# Substitutions in a nanobody designed against human RPUSD3

The target was human mitochondrial mRNA pseudouridine synthase RPUSD3: LGVRPVPEDAGFGTEARHQRQPRGSCQRSGPLGDQPFAGLLPKNLSREELVDALRAAVVDRKGPLVTLNKPQGLPVTGKPGELTLFSVLPELSQSLGLREQELQVVRASGKESSGLVLLSSCPQTASRLQKYFTHARRAQRPTATYCAVTDGIPAASEGKIQAALKLEHIDGVNLTVPVKAPSRKDILEGVKKTLSHFRVVATGSGCALVQLQPLTVFSSQLQVHMVLQLCPVLGDHMYSARVGTVLGQRFLLPAENNKPQRQVLDEALLRRLHLTPSQAAQLPLHLHLHRLLLPGTRARDTPVELLAPLPPYFSRTLQCLGLRLQ

The starting nanobody was: EVQLVESGGGLVKPGGSLRLSCAASGFTFSNYAAAWFRQAPGKEREFVSAISWSGSTTYADSVKGRFTISRDNAKNSLYLQMNSLRAEDTAVYYCAATPGYEDFYSSHEYDYWGQGTLVTVSS

Predicted starting complex, target first:
């Protein structure tokens, strides 16, 4: 079940009550003949199959609100004809018995991440919640918590990450690039200041389980924020090459000179994950929108918490690395 | 000075067509996602359509198949072709732009806004 009331702790803290991950040694991926990682969308998914998958991904329904656990790799929007979340909302609405009601996206995780999507069949409710999320971000009150597994352990156990980011189109690829000390001209060219909070929940095998709370909206900001901490998100095949290593020391490489390439993991980590280098090159991004706080139904009520379970590949990684979500 | 200026609104009969334009100046329009929103009297401002800086488009279900968003970066312009207009399309239409996010449709996330152009669909 993806919804429960939150006691007065609205910060990072989802405490120990909890779905615990199995402990101990990592299981090999025995039944994954066609897919090295469980829980990913099939490559040649039909429109009907996507609607069925999304209906099965519903984790909560409350009044006009429908909450999904979006699979990694599903675009929210796209070009005409592309299979996206938006493209199948009418069919999903019909499948859920909301026939003449339009489902509207209130909040969603991005294409490369997995996790919570909040939909509303009521336009007034959608508008109210969109205002709520925006005002909370501007007031620096986080409402969204992502879980990530990082290759590397941040030096601090918690902190803030600030970066000015720009979207660049380089060699047919859209890339998010940090900009140092942005000028007024840079801002008019599309540079935007970004902010997230992080907290390290667990460490093991040279990796960390990190909670991330964005306070701004920008493409790939959490991936780039973790690169700036020299701790790329596991499965980040877009930005991880910006972290170089010389004599065991990590350093930041210029973004303009380090195009996307498949993430390279050291041998010890590969053994720990029971992956070949070929399988590691296909790792899904380990970035999951795990928790959303919604306003209570009455002004004095505590916020309502929505939860999306971790995807199977994410849980497997935690088990292999001896990490626990806490 | 950043400006988005809409034009092309007016009175049209049901079933008719209009083309809205939005001229952008004072910023590098090609680096921004752009969108049309509308607000009918007594109603919340609502999403109509968006186009990313890379060309991906999104439409509200109520206008899909009838409206077409496009952009011309050489002219710093955003367009909305509106066909098969209905009385419920009557609203003030707003042009909006935001950097760094290709497909966001919440009005509260857009940085720059035009002043609006009125579209009236009436017999």
């Amino acid at each position: 079940l993806g919804v429960r009331p939150v006691p007065e702790d609205a910060g990072f803290g989802t405490e120990a009550r909890h779905q615990r991950q199995p402990r101990g040694s990592c299981q090999r991926s025995g039944p994954l003949g066609d897919q090295p990682f469980a829980g990913l969308l099939p490559k040649n998914l039909s429109r009907e199959e996507l609607v069925d998958a999304l209906r099965a991904a519903v984790v909560d329904r409350k009044g006009p609100l429908v909450t999904l656990n979006k699979p990694q790799g599903l675009p929210v929007t796209g070009k005409p004809g592309e299979l996206t979340l938006f493209s199948v909302l009418p069919e999903l609405s019909q499948s859920l018995g909301l026939r003449e009601q339009e489902l509207q996206v209130v909040r969603a995780s991005g294409k490369e991440s997995s996790g919570l999507v909040l939909l509303s069949s009521c336009p007034q409710t959608a508008s109210r919640l969109q205002k709520y999320f925006t005002h909370a971000r501007r007031a620096q009150r986080p409402t969204a918590t992502y879980c990530a597994v990082t290759d590397g352990i941040p030096a601090a156990s918690e902190g803030k990450i600030q970066a000015a980011l720009k979207l660049e189109h380089i060699d047919g690829v859209n890339l998010t690039v940090p900009v140092k000390a942005p000028s007024r001209k840079d801002i008019l060219e599309g540079v935007k200041k970004t902010l997230s909070h992080f907290r390290v929940v667990a460490t093991g095998s040279g990796c960390a389980l990190v909670q991330l709370q964005p306070l701004t909206v920008f493409s790939s900001q959490l991936q780039v924020h973790m690169v700036l901490q020299l701790c790329p998100v596991l499965g980040d095949h877009m930005y991880s090459a910006r972290v170089g290593t010389v004599l065991g020391q990590r350093f930041l490489l210029p973004a303009e000179n380090n195009k996307p390439q498949r993430q390279v993991l050291d041998e010890a980590l590969l053994r720990r994950l029971h992956l070949t280098p070929s399988q590691a090159a296909q790792l899904p991004l380990h970035l999951h929108l795990h928790r959303l706080l919604l306003p209570g139904t009455r002004a004095r009520d505590t916020p309502v918490e929505l939860l999306a379970p971790l995807p199977p590949y994410f849980s497997r990684t935690l088990q292999c690395l001896g990490l626990r979500l806490q | 000075e950043v400006q988005l200026v809409e034009s092309g609104g007016g009175l049209v009969k049901p079933g008719g067509s209009l083309r809205l334009s939005c001229a952008a100046s004072g910023f590098t329009f090609s680096n921004y996602a752009a969108a049309w929103f509308r607000q009918a009297p007594g109603k919340e401002r609502e999403f109509v359509s968006a186009i990313s800086w890379s060309g991906s488009t999104t439409y509200a279900d109520s206008v899909k198949g009838r409206f077409t968003i496009s952009r011309d970066n050489a002219k710093n312009s955003l367009y909305l072709q509106m066909n098969s207009l209905r009385a419920e399309d009557t609203a003030v239409y707003y042009c909006a732009a935001t950097p760094g996010y290709e497909d966001f449709y919440s009005s509260h996330e857009y940085d720059y806004w035009g002043q609006g152009t009125l579209v009236t669909v009436s017999s």

The site was broad and largely polar. CDR1 lay against target I187 to G190, CDR2 reached the target's T77/G78 loop and L167 to N174, and CDR3 spanned target T77, V105, V217, S219 and the helix around Q130.

All effects on binding described here are computed predictions, as are the structures, and none is an experimental result. Numbering runs sequentially along each chain, without an antibody scheme, and residues belong to the nanobody unless marked as the target's. Each round was compared with the parent sequence, the best design up to that point.

## Round 1: T58Y

T58 in CDR2 rested against target T77 and F86. The prediction was that tyrosine would probably bind worse, so it was dropped. Y58 kept both neighbours, but the nanobody shifted, losing hydrogen bonds from Y32 to target L188 and from D103 to target T77. The ring may have been hard to accommodate in this background.

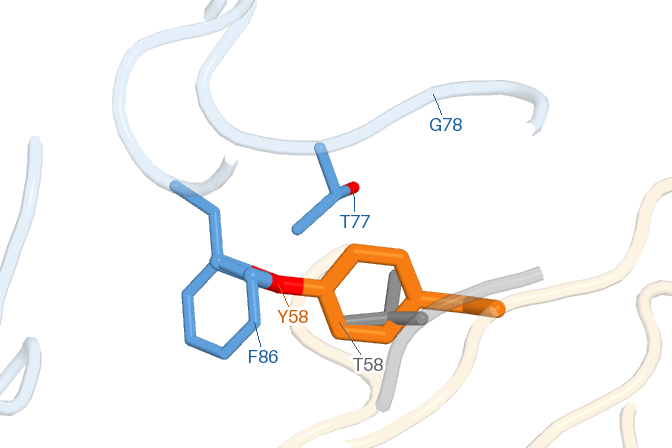
T58Y beside target T77, G78 and F86, with the old side chain gray, the new one orange and target residues blue. Only one of the repeated predictions is pictured each time, with dashes for its possible hydrogen bonds; the text counts only contacts that most of the models share.

## Round 2: T58Y/K64E

The same tyrosine came with a charge reversal at framework K64, which only grazed target S87. This pair was predicted to bind far worse. No reliable pose emerged, so contacts could not explain the loss.

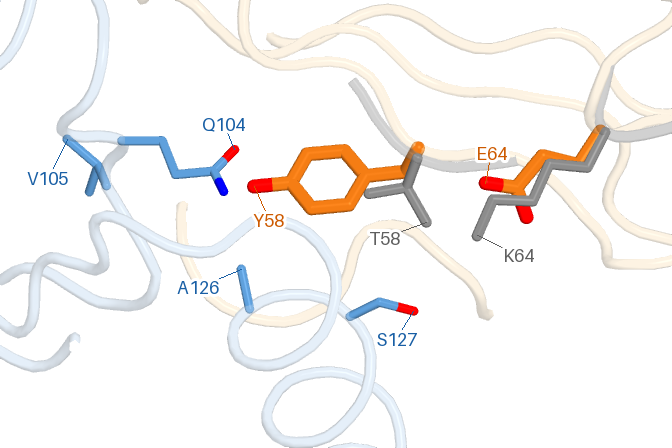
T58Y/K64E with target Q104, V105, A126 and S127, the old binder overlaid on the new pose.

## Round 3: T58Y/S107T

Here T58Y was joined by a substitution at S107, a CDR3 residue without a consistent target contact. Predicted binding was again much worse, and the nanobody's placement was too uncertain to interpret.

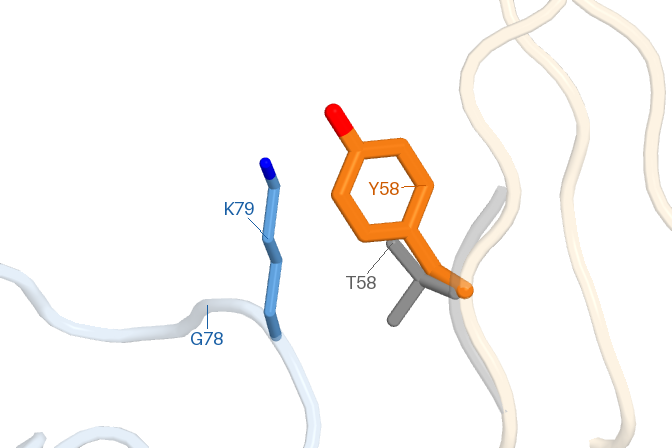
T58Y with target G78 and K79, the old binder overlaid on the new pose.

## Round 4: T58Y/S107G

S107 became glycine instead, still alongside T58Y. The variant was predicted to bind far worse, leaving the starting design as the parent sequence. Y58 lay against target T77 and G78, while D103 lost its hydrogen bond to target T77 and S106 left target Q130. Glycine made no lasting contact and may have loosened CDR3.

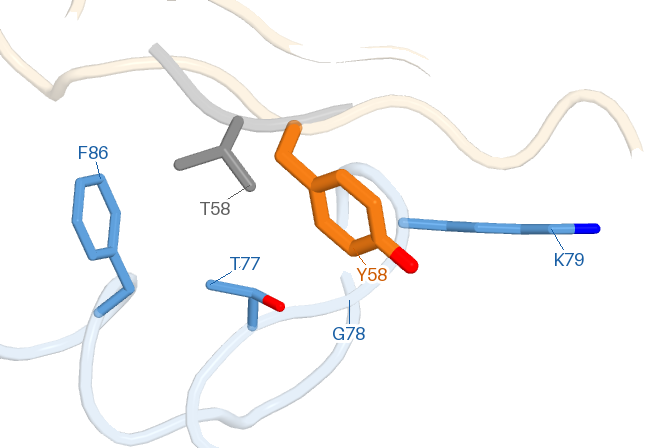
T58Y near target T77, G78, K79 and F86.

## Round 5: D61R

Framework D61 touched target P90 and E102, putting two negative charges close together. With arginine, the nanobody was predicted to bind better, and this became the parent sequence. R61 kept both contacts and added a backbone hydrogen bond with target E102. Relief of charge repulsion was the likely benefit.

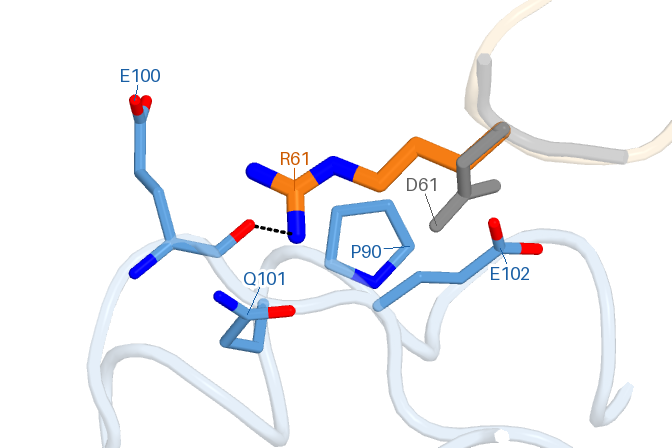
D61R beside target P90, E100, Q101 and E102.

## Round 6: S54E/T58Y/R61D

S54 in CDR2 hydrogen-bonded to target N174. Its substitution was combined with T58Y and the reversal of R61 to aspartate. Modelled binding was far worse. E54 preserved the bond, but D61 again faced target E102. Y58 bonded to the backbone of target G78 while S56 and T57 lost their hold on it. Renewed repulsion and a disturbed CDR2 plausibly outweighed gains such as a salt bridge from E44 to target K131.

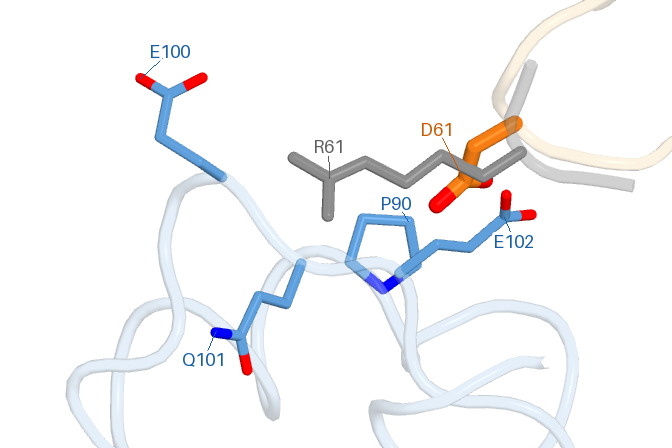
R61D beside target P90, E100, Q101 and E102.

## Round 7: T58F/R61D

Phenylalanine replaced T58, next to target T77 and F86, and aspartate replaced R61, next to target P90 and E102. The result was predicted to bind much worse. It had no dependable pose, so added bulk and restored repulsion remained only possible causes.

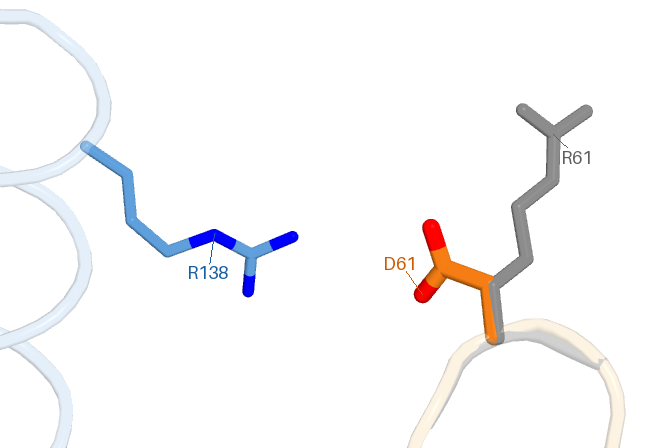
R61D with target R138, the old binder overlaid on the new pose.

## Round 8: T58Y/R61D/E102D

T58Y and R61D were combined with a shortening of the nanobody's own E102, which brushed target T77, N174 and S219 from CDR3. This too was predicted to bind far worse, and the D61R design stayed the parent sequence. D102 made only faint contact, D61 sat near the target's acidic E102, and hydrogen bonds from T57 and D103 to the target's T77/G78 loop disappeared. The effect of E102D could not be separated out.

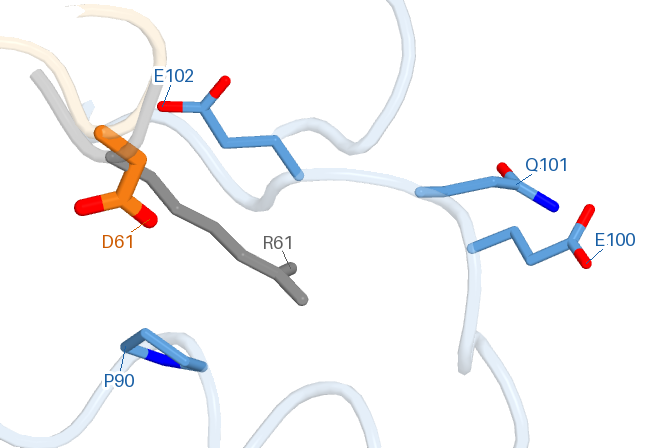
R61D near target P90, E100, Q101 and E102.

## Round 9: S54Y/T58Y/T98E/Y101L/S106D

In CDR2, S54 bonded to target N174 and T58 touched target T77 and F86. In CDR3, T98 scarcely reached target K192, Y101 leaned on target V217, and S106 on target Q130. Together, the five substitutions were predicted to bind better, and all were carried forward.

E98 formed a salt bridge with target K192, and the unchanged D111 gained one with target R138. Y54 contacted target N174, Y58 met target T77 and G78, and D106 stayed on target Q130, while L101 only skimmed target V217. The new charge pairs may have offset the loss of T57's backbone bond to target G78, though no single substitution could be credited.

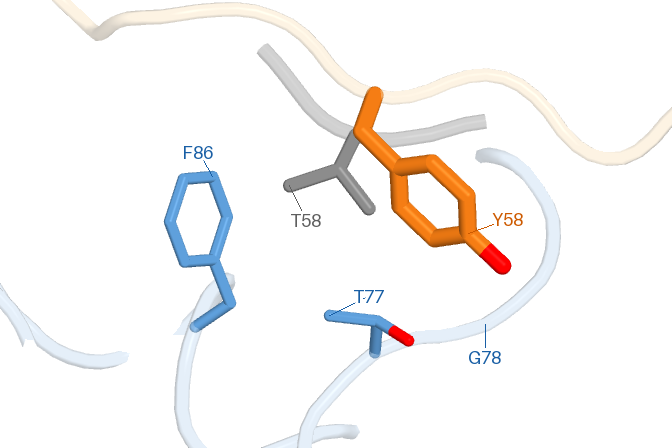
T58Y beside target T77, G78 and F86.

## Round 10: D103M

In the new parent sequence, D103 of CDR3 only grazed target A108. Methionine was predicted to bind about equally well and was not adopted. It settled against target V106 and R107, but that extra packing brought no evident benefit.

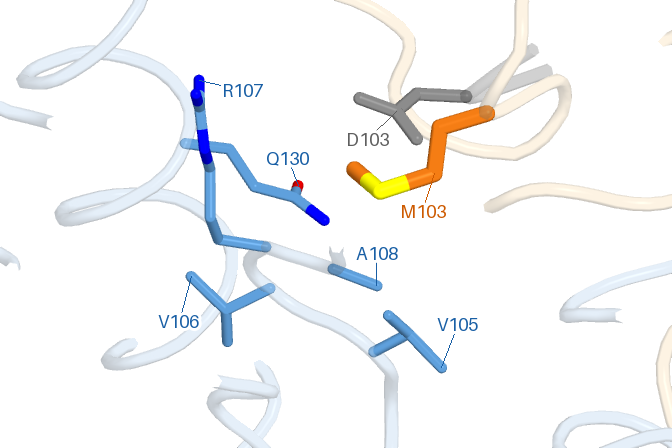
D103M among target V105, V106, R107, A108 and Q130.

## Round 11: S56D/D103E

S56 in CDR2, which touched target K79, became aspartate, and D103 was lengthened to glutamate. Predicted binding was essentially unchanged, so the parent sequence stood. D56 touched target K79 without forming a salt bridge. E103 hydrogen-bonded to the backbone of target A108, and H108 to target Q130. Such bonds may merely have repaid the cost of displacing water.

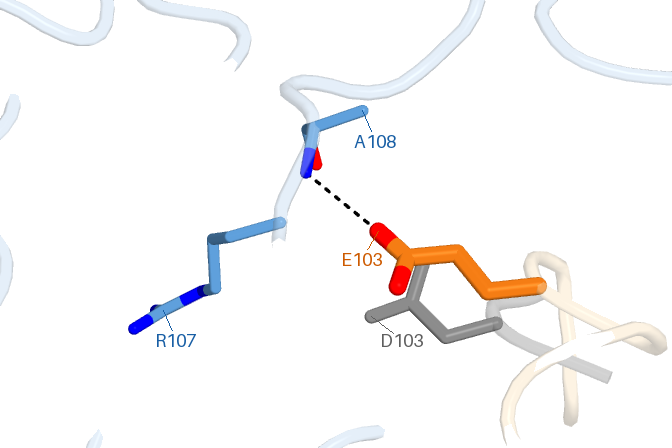
D103E beside target R107 and A108.

## Round 12: N31H/D103E

D103E was paired with a substitution at N31 in CDR1, which bonded to the backbone of target E189. The pair was predicted to bind much as before and was not kept. H31 preserved that bond, while E103 now touched target V76 and bonded to target T77. Its changing partners suggested that glutamate had no strongly preferred position.

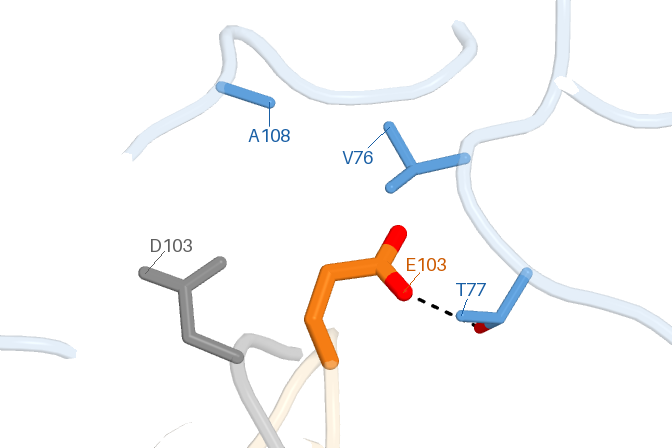
D103E beside target V76, T77 and A108.

## Round 13: Y54T/E102D

Y54 rested on target N174, and the nanobody's E102 hydrogen-bonded to target S219. With both side chains smaller, the design was predicted to bind better and became the parent sequence. T54 lightly touched target H169 and N174, and D102 retained the bond to target S219. Elsewhere, Y59 reached target P80 and D103 bonded to the backbone of target T77. Less bulk may have let the loops seat more closely, although neither substitution was tested alone.

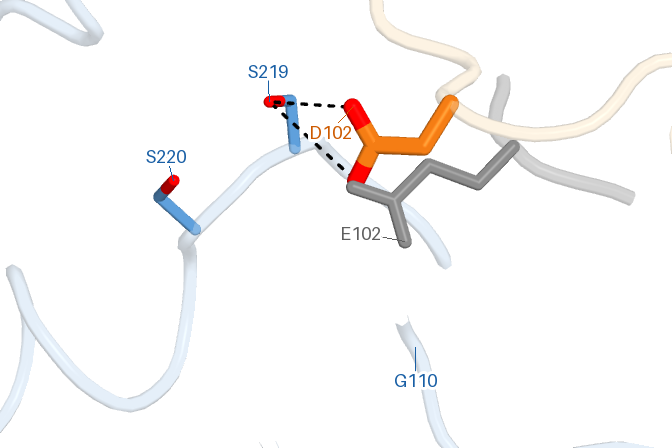
E102D beside target G110, S219 and S220.

## Round 14: T28M/D103E

T28 in CDR1 shared a backbone hydrogen bond with target L188 and touched target E189, while D103 contacted target V76 and bonded to target T77. The double substitution was predicted to bind worse and was discarded. Both new residues kept those contacts, but packing was lost between Y32 and target L188, Y58 and target T77, and Y59 and target P80. These indirect losses may have outweighed new contacts from Y105 and H108.

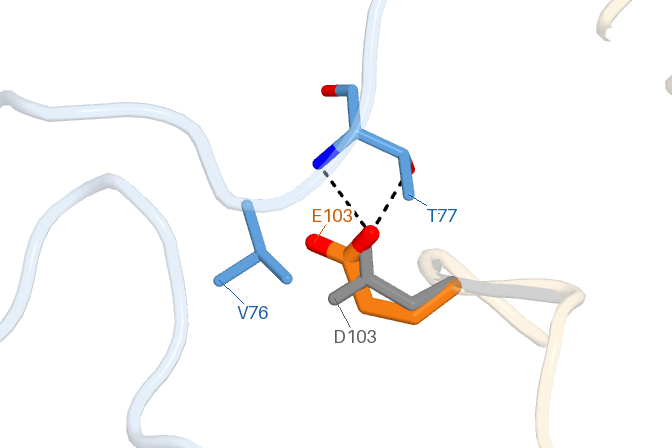
D103E beside target V76 and T77.

## The resulting design

The best design came from round 13 and was predicted to bind far better than the start. It carried S54T/T58Y/D61R/T98E/Y101L/E102D/S106D, and its interface was modelled with confidence.

Its sequence was: EVQLVESGGGLVKPGGSLRLSCAASGFTFSNYAAAWFRQAPGKEREFVSAISWTGSTYYARSVKGRFTISRDNAKNSLYLQMNSLRAEDTAVYYCAAEPGLDDFYDSHEYDYWGQGTLVTVSS

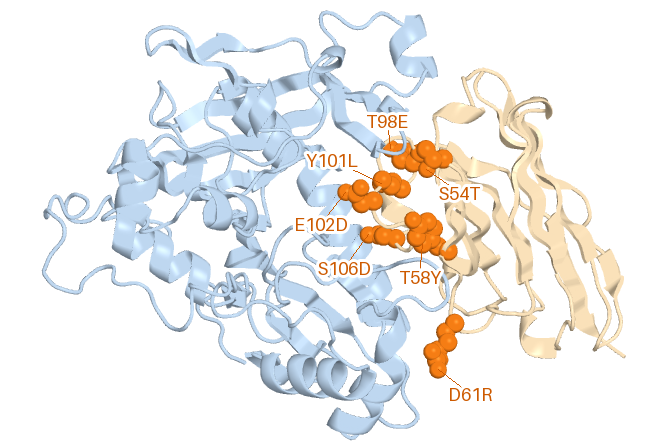
The whole final complex, with the target pale blue, the nanobody pale orange and side chains that differ from the start as orange spheres.

## What RPUSD3 wants from a binder

The predictions favored a conserved set of anchors: T28, N31 and Y32 bonding to the backbone of target I187 to E189, W53 against target L167 to H169, G100's backbone on target S219, Y105 on target V105, and H108 along the target's Q130 helix. Most were never varied, so their importance was inferred from contacts.

Around these, the predictions favored an acidic CDR3, with E98 and D111 pairing with target K192 and R138, and short aspartates at 102 and 103 bonding to target S219 and T77. A small polar residue suited position 54. Arginine at 61 was the only improvement isolated by a single substitution.

They argued against an acid at 61, facing target E102, and showed no gain from longer side chains at 103. An aromatic residue at 58 called for caution, since its introduction accompanied better predicted binding only with R61 and the other round 9 substitutions present.